# Minibinder variants against a DUF1641 domain-containing protein

Target, a DUF1641 domain-containing protein: MLKQQSHIVAPIRDELRTRALYTVGELRERGKADKEAIDKLFELIVDMTDEGLDFFFLEPLRRLNASSMMMGMAKMGIGSMLKGSKMVVHKVLKKLDDRSLSAILDFIEEIIHEPETA

Starting minibinder: SVDDPVLGVVSNDFSTARDLIIAAFTGEATPEKLAEAMKKIEENDAKLDKLEPIAKIEDAIEDKEEKNN

The two are predicted to dock like this:
């Protein structure tokens, strides 16, 4: 679906991609929005958010040859953003039902793409 | 929403990160601007540290109310 629309892309580490697909598959088979599922989904979403913030905020600074001081400050800002985002995400995820869990898993699987062979 | 104090702090952190990118692009990253940005980041992080216990209490209250319904 996303490949048929203009969209934003960001790289993710192979380790995160693999874990995300494994987690989606596991939680889909369980099909229950219990505490364990919510905790696993929370950790996955936080890690994906961290990677996205790093790419969208640190990568431009790297390409602009920002000083190590600016890079360090940006990392601290990302850390603060992530801390706040975790509180909001946790609140939202605790209210998921089984149907909403399934929808989120579908979304995560849809946005994860395999690397193209070079 | 916009009334959530945590979202307000996160929004301020996004603005600070944006300003760092602009400063790098324009070449206007003076020591004074960097010190100001660092202070804002540290202040926002401290606000989140104060807000986190309150958010946990609110979540506990909501969980209890949902179980009673």
């Amino acid at each position: 679906m996303l490949k048929q629309q203009s969209h934003i892309v960001a790289p993710i580490r192979d380790e995160l991609r693999t874990r995300a697909l494994y987690t989606v598959g596991e939680l889909r088979e369980r099909g229950k929005a219990d505490k364990e599922a919510i905790d696993k989904l929370f950790e996955l979403i936080v890690d994906m958010t961290d990677e996205g913030l790093d790419f969208f905020f640190l990568e431009p600074l790297r390409r602009l040859n920002a000083s190590s001081m600016m890079m360090g400050m940006a990392k601290m800002g990302i850390g603060s953003m992530l801390k706040g985002s975790k509180m909001v995400v946790h609140k939202v995820l605790k209210k998921l039902d089984d149907r909403s869990l399934s929808a989120i898993l579908d979304f995560i699987e849809e946005i994860i793409h395999e690397p193209e062979t070079a | 929403s916009v009334d959530d104090p945590v979202l307000g702090v996160v929004s301020n952190d996004f603005s600070t990160a944006r300003d760092l990118i602009i400063a790098a692009f324009t070449g206007e990253a003076t020591p004074e601007k960097l010190a100001e940005a660092m202070k804002k980041i540290e202040e926002n992080d401290a606000k989140l540290d104060k807000l986190e216990p309150i958010a946990k209490i609110e979540d506990a209250i909501e969980d209890k109310e949902e179980k009673n319904n």

All structures and outcomes here were predicted computationally, and none was confirmed by experiment.

## 1. F14H

F14H, in the binder's first helix, impaired predicted binding relative to the starting design, which served as the baseline. The swap replaced a hydrophobic ring with a smaller, more polar one. Neither design could be placed reliably on the target, so no contacts explained the loss, and F14 stayed.

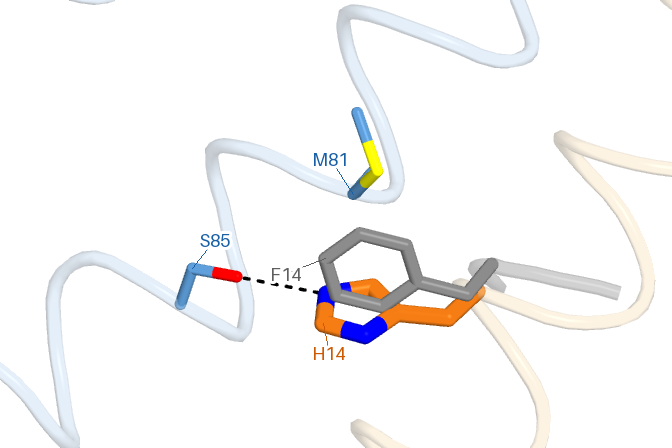
F14H near target M81 and S85, with the old binder laid onto the new pose, the old side chain in gray, the new one in orange and target residues in blue. Only one of the repeated predictions is pictured each time, with dashes for its possible hydrogen bonds; the text follows the consensus of the predictions, so the two can differ.

## 2. D59E

With D59E in helix 2, the binder was predicted to bind about as strongly as the baseline. Glutamate kept the negative charge and added one carbon of reach. The binding arrangement remained uncertain, and the swap was not kept.

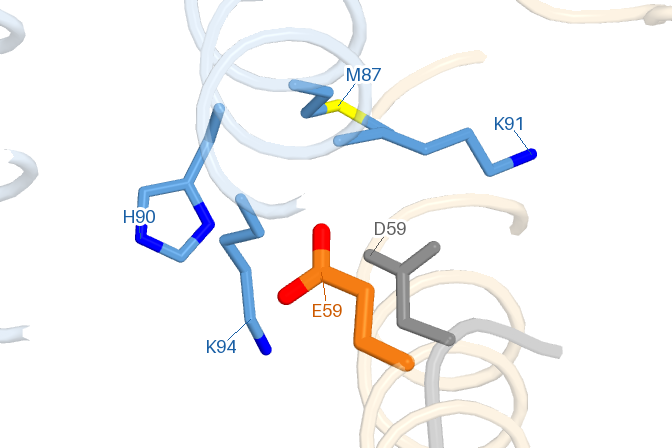
D59E with target M87, H90, K91 and K94.

## 3. L20Q and D45Q

Together, L20Q in helix 1 and D45Q in helix 2 weakened predicted binding. One swap made a hydrophobic side chain polar, and the other removed a negative charge. With two changes and no trustworthy model of the complex, the loss could not be assigned to either. Both were dropped.

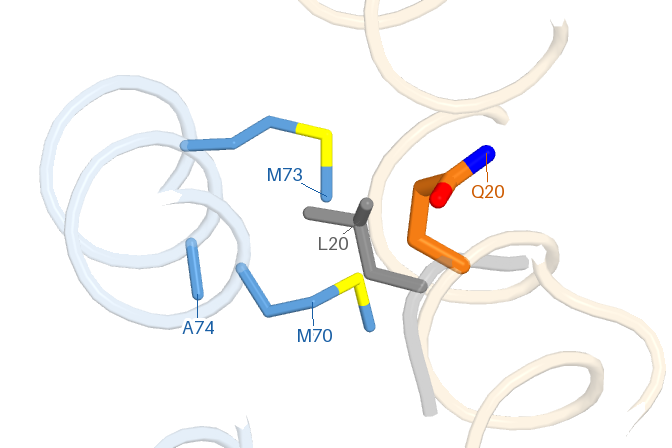
L20Q beside target M70, M73 and A74.

## 4. A24M

The A24M variant was expected to bind the target less well than the baseline. It put a long, flexible side chain in place of a methyl group on helix 1. Crowding was one possible cause, but the binder's placement was too uncertain to tell. A24 stayed.

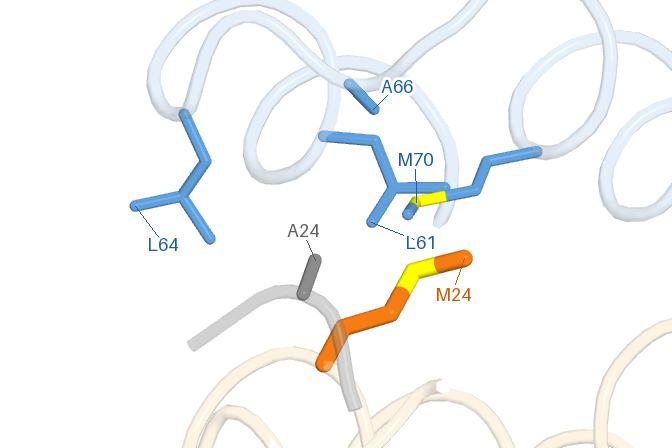
A24M with target L61, L64, A66 and M70.

## 5. I41A

The I41A swap in helix 2 hurt predicted binding. It removed most of a branched hydrophobic side chain, which might have cost packing against the target or between the binder's helices. Neither complex was modelled well enough to say which, and I41 was retained.

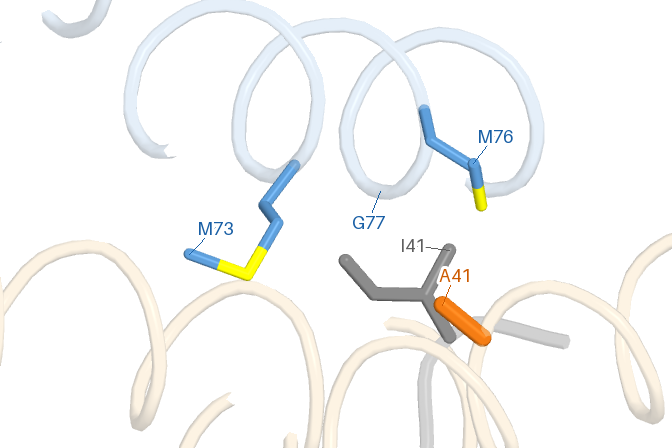
I41A near target M73, M76 and G77.

## 6. L20A

L20A, in helix 1, impaired modelled binding and was set aside. There were again no dependable contacts to compare. This time the binder's L20 was changed alone, so the result suggested that its hydrophobic bulk was useful, consistent with the earlier variant containing L20Q.

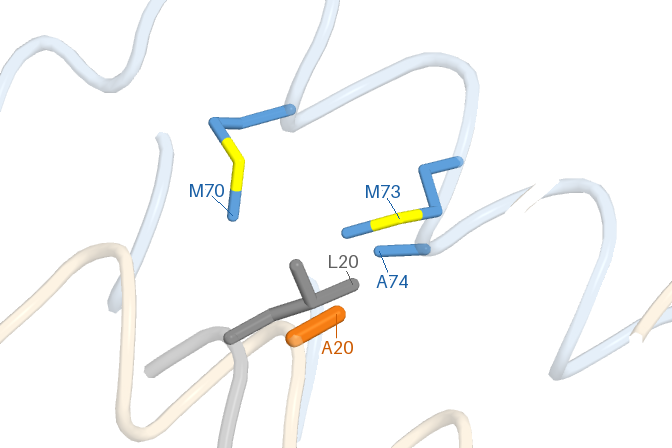
L20A with target M70, M73 and A74.

## 7. D63E

A binder carrying D63E, late in helix 2, was computed to bind about as well as the baseline. Lengthening this acidic side chain did not settle how the binder sat on the target. The starting design remained the baseline.

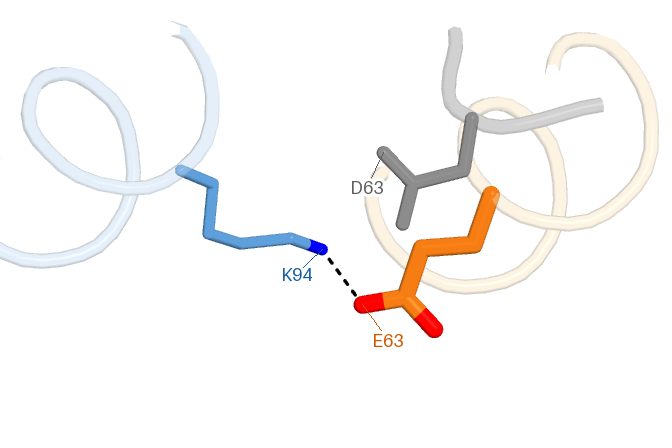
D63E beside target K94.

## 8. A17L

A17L, in helix 1, improved predicted binding. With alanine, the binder had no reliable position on the target. With leucine it gained one, in which L17 nestled against target F57, A74, G77 and I78.

Alanine and glycine leave room on a helix surface, so leucine plausibly filled a hollow at target A74 and G77 while reaching the larger hydrophobic residues beside it. This variant became the baseline.

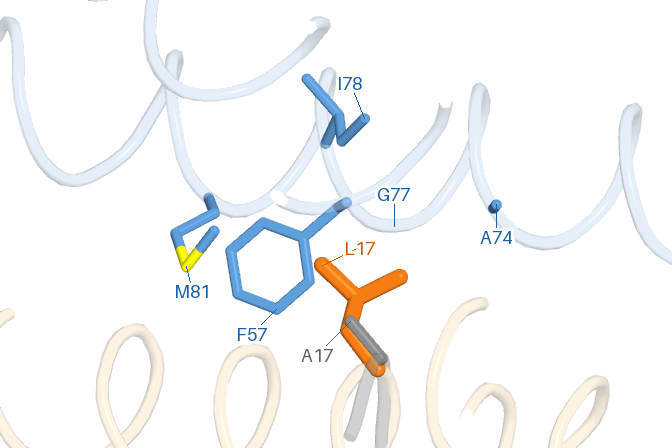
A17L among target F57, A74, G77, I78 and M81.

## 9. D13W

The D13W variant was predicted to bind far worse than the new baseline. On helix 1, the binder's D13 had hydrogen-bonded to target S80 and the backbone of target M81, and had also rested against M81. With tryptophan, the complex could no longer be modelled with confidence. The large, rigid ring may not have fitted so close to the target helix, and the swap was rejected.

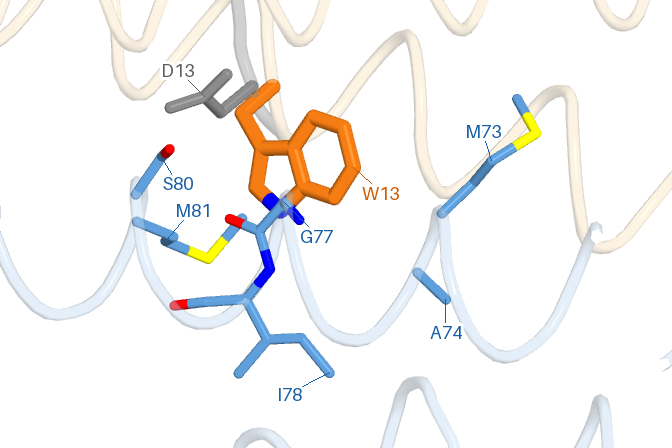
D13W with target M73, A74, G77, I78, S80 and M81.

## 10. I41V

The I41V swap hurt computed binding. Valine touched target M76 and G77 just as isoleucine had, and the binder's A24 picked up a contact with target L64, so the contacts alone did not explain the loss. Since alanine had also fared worse, this helix 2 position seemed to need isoleucine's fuller volume. I41 stayed.

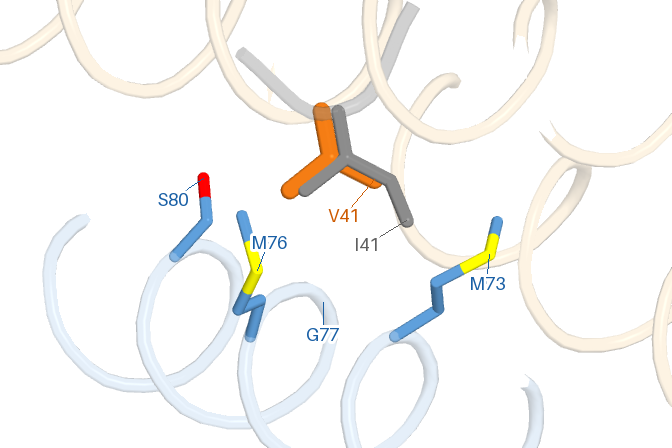
I41V near target M73, M76, G77 and S80.

## 11. F14M and E42D

F14M in helix 1, paired with E42D in helix 2, made little difference to predicted binding. Methionine lay against target F57 and M81 as phenylalanine had, and either acid at binder position 42 only grazed target M76. The hydrogen bond from binder D13 to the target M81 backbone disappeared, with no evident net cost. Neither swap was carried forward.

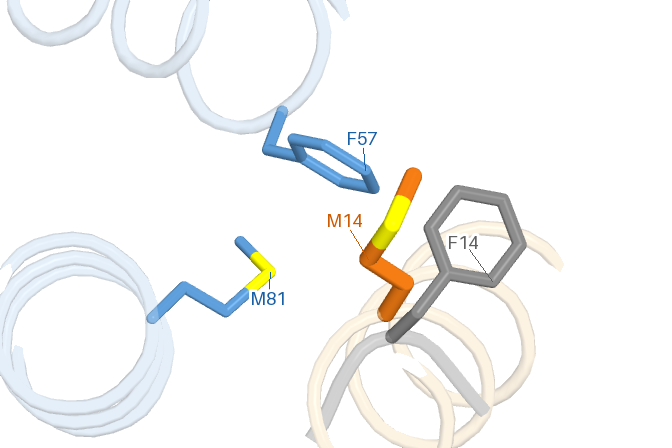
F14M beside target F57 and M81.

## 12. L17M

With L17M, the binder was expected to bind about as strongly as the baseline. Methionine kept the contacts with target F57, A74 and G77 but not I78, and binder D13 lost its hydrogen bond to the target M81 backbone. A hydrophobic side chain of similar size apparently filled this site adequately. Leucine remained in the baseline.

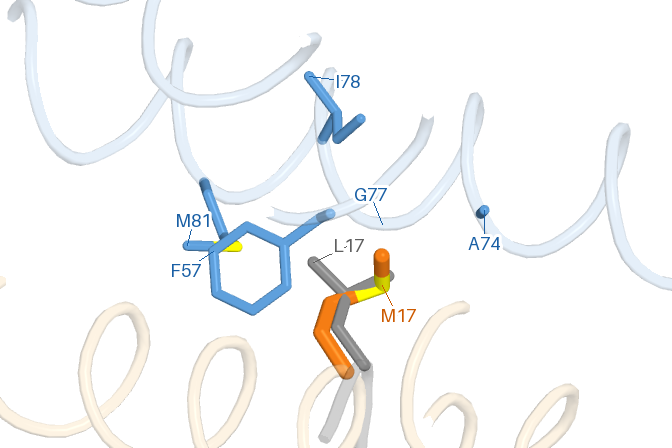
L17M among target F57, A74, G77, I78 and M81.

## 13. D45S

D45S, in helix 2, had no clear effect on predicted binding. Aspartate had sat against target S80 and formed a salt bridge with target K83. Serine instead hydrogen-bonded to K83, while binder A24 gained a contact with target L64. The new contacts may have made up for the charge pair, or that pair may have contributed little. D45 was retained.

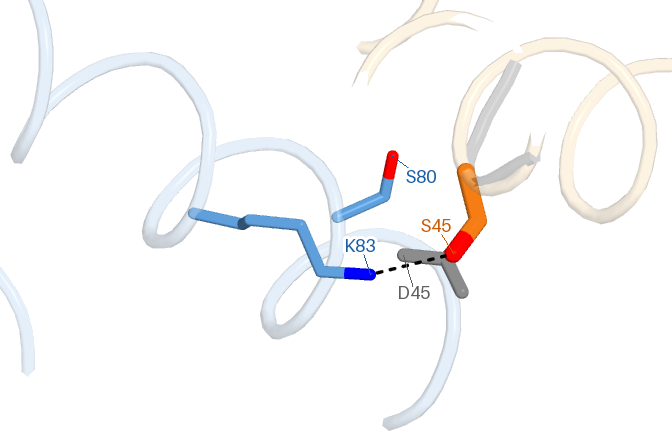
D45S with target S80 and K83.

## 14. F14R

The F14R variant was modelled as binding about as well as the baseline. Arginine preserved the contacts with target F57 and M81, although binder D13 again lost its hydrogen bond to the M81 backbone.

The long hydrocarbon stem of arginine may have stood in for phenylalanine, as methionine seemed to. Histidine, which fared worse in the starting design, is polar and lacks that reach. F14 stayed.

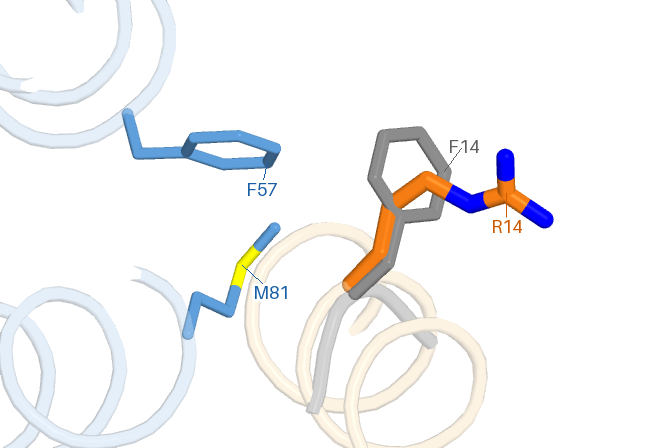
F14R near target F57 and M81.

## 15. D63G

The D63G swap was neutral for predicted binding. Both aspartate and glycine made only glancing contact with target K94. Together with D63E, this suggested that the side chain at this end of helix 2 mattered little. The baseline was unchanged.

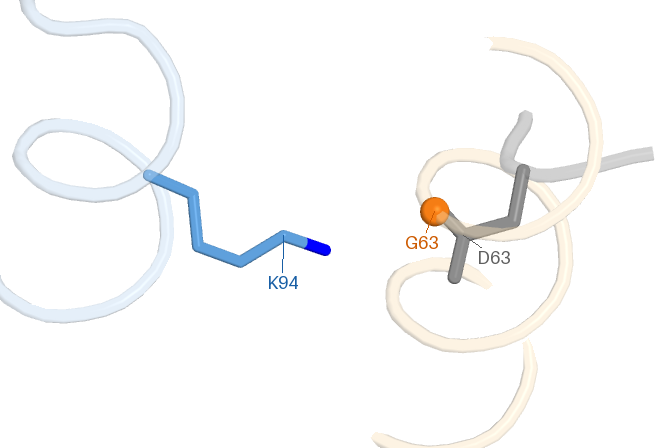
D63G beside target K94.

## 16. I21Y

I21Y, in helix 1, impaired predicted binding. Isoleucine had fitted against target F57, P60 and L61, whereas tyrosine kept P60 and L61 but lost F57. Its long, flat ring and polar tip probably matched this hydrophobic patch less well than a compact, branched side chain did. The swap was dropped.

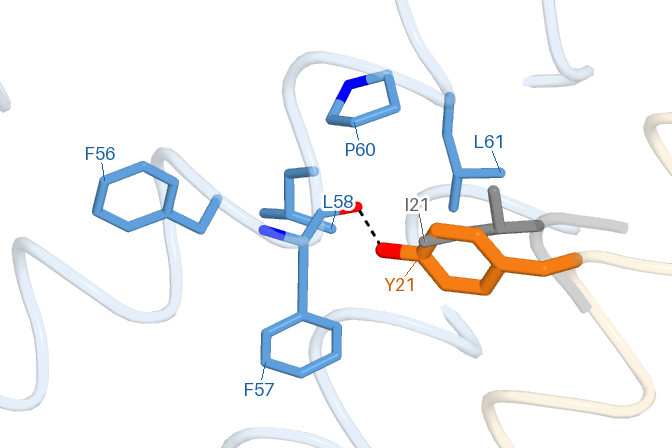
I21Y with target F56, F57, L58, P60 and L61.

## 17. D13L

A binder carrying D13L was predicted to bind more strongly than the baseline. Leucine gave up aspartate's hydrogen bonds to target S80 and the M81 backbone, and packed against both residues. Elsewhere, binder A24 reached target L64, binder I41 reached target M73, and binder D45 gained a hydrogen bond to target S80.

Burying a charge beside methionine is costly, so a nonpolar residue may have let both binder helices seat better. The contrast with tryptophan suggested that moderate size mattered too. D13L joined A17L in the baseline.

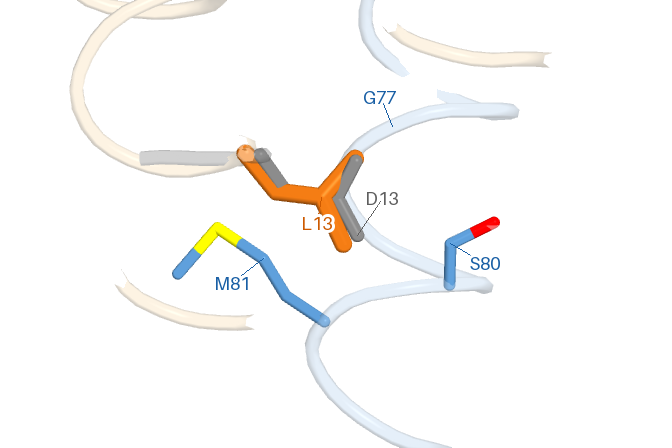
D13L near target G77, S80 and M81.

## 18. V10L

V10L, in helix 1, improved computed binding. Valine had touched only target G84, while the longer leucine also reached target M81. That extra hydrophobic contact appeared to outweigh the loss of one between binder L7 and target V88. The swap was added to the baseline.

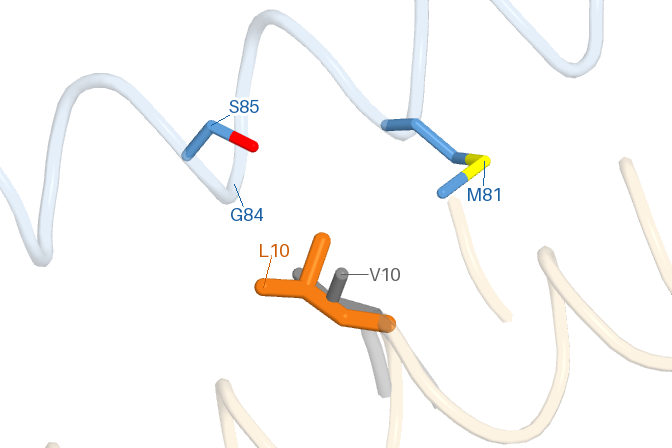
V10L with target M81, G84 and S85.

## 19. F25A and A37L

The variant combining F25A in helix 1 with A37L in helix 2 was expected to bind better than the baseline. Binder position 25 still met target L64 after losing its ring, and position 37 only brushed target M73 before and after.

The new contacts arose at binder L20, which now lay against target L61 and M70. Redistributing bulk between the helices may have let that leucine settle closer, but neither swap was tested alone. Both were kept.

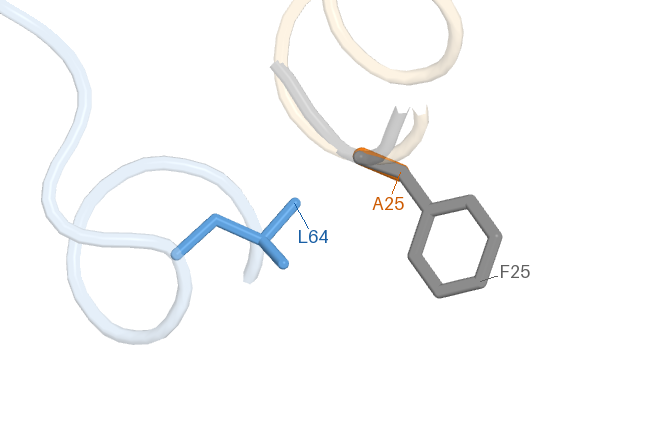
F25A beside target L64.

## The best design

The best design carried V10L, D13L, A17L, F25A and A37L. It was predicted to bind far better than the start, and its interface was modelled with confidence.

Final sequence: SVDDPVLGVLSNLFSTLRDLIIAAATGEATPEKLAELMKKIEENDAKLDKLEPIAKIEDAIEDKEEKNN

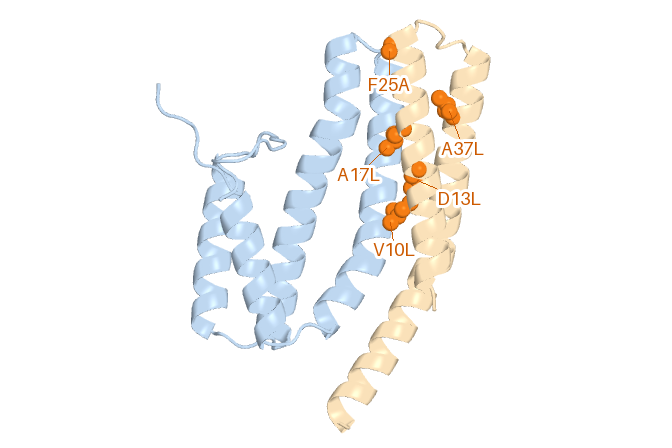
The whole final complex, with the target in pale blue, the binder in pale orange and the side chains that differ from the start as orange spheres.

## What this target wants from a binder

The predictions favored a stripe of medium-sized hydrophobic side chains along binder helix 1. Leucines at positions 10, 13 and 17 followed the target helix from G84 to A74 and all touched target M81, with methionine an acceptable alternative at 17. Binder L20 and I21 extended the stripe over target F57, P60, L61, M70 and M73. Binder position 14 accepted phenylalanine, methionine or arginine against target F57 and M81.

On helix 2, the predictions favored a full-sized isoleucine at 41, facing target M73, M76 and G77. Binder L34, M38 and L48 also covered target methionines, though they were never varied. Salt bridges joined binder D45 and D49 to target K83, binder D3 and E58 to target K91, and binder D63 to target K94. Of these, the charges at 45 and 63 had appeared dispensable in an earlier baseline.

The predictions argued against bulky aromatics at binder positions 13 and 21, histidine at 14, methionine at 24, and smaller side chains at 17, 20 or 41. They favored aliphatic residues large enough to fill the spaces around the target's glycines and methionines without crowding them.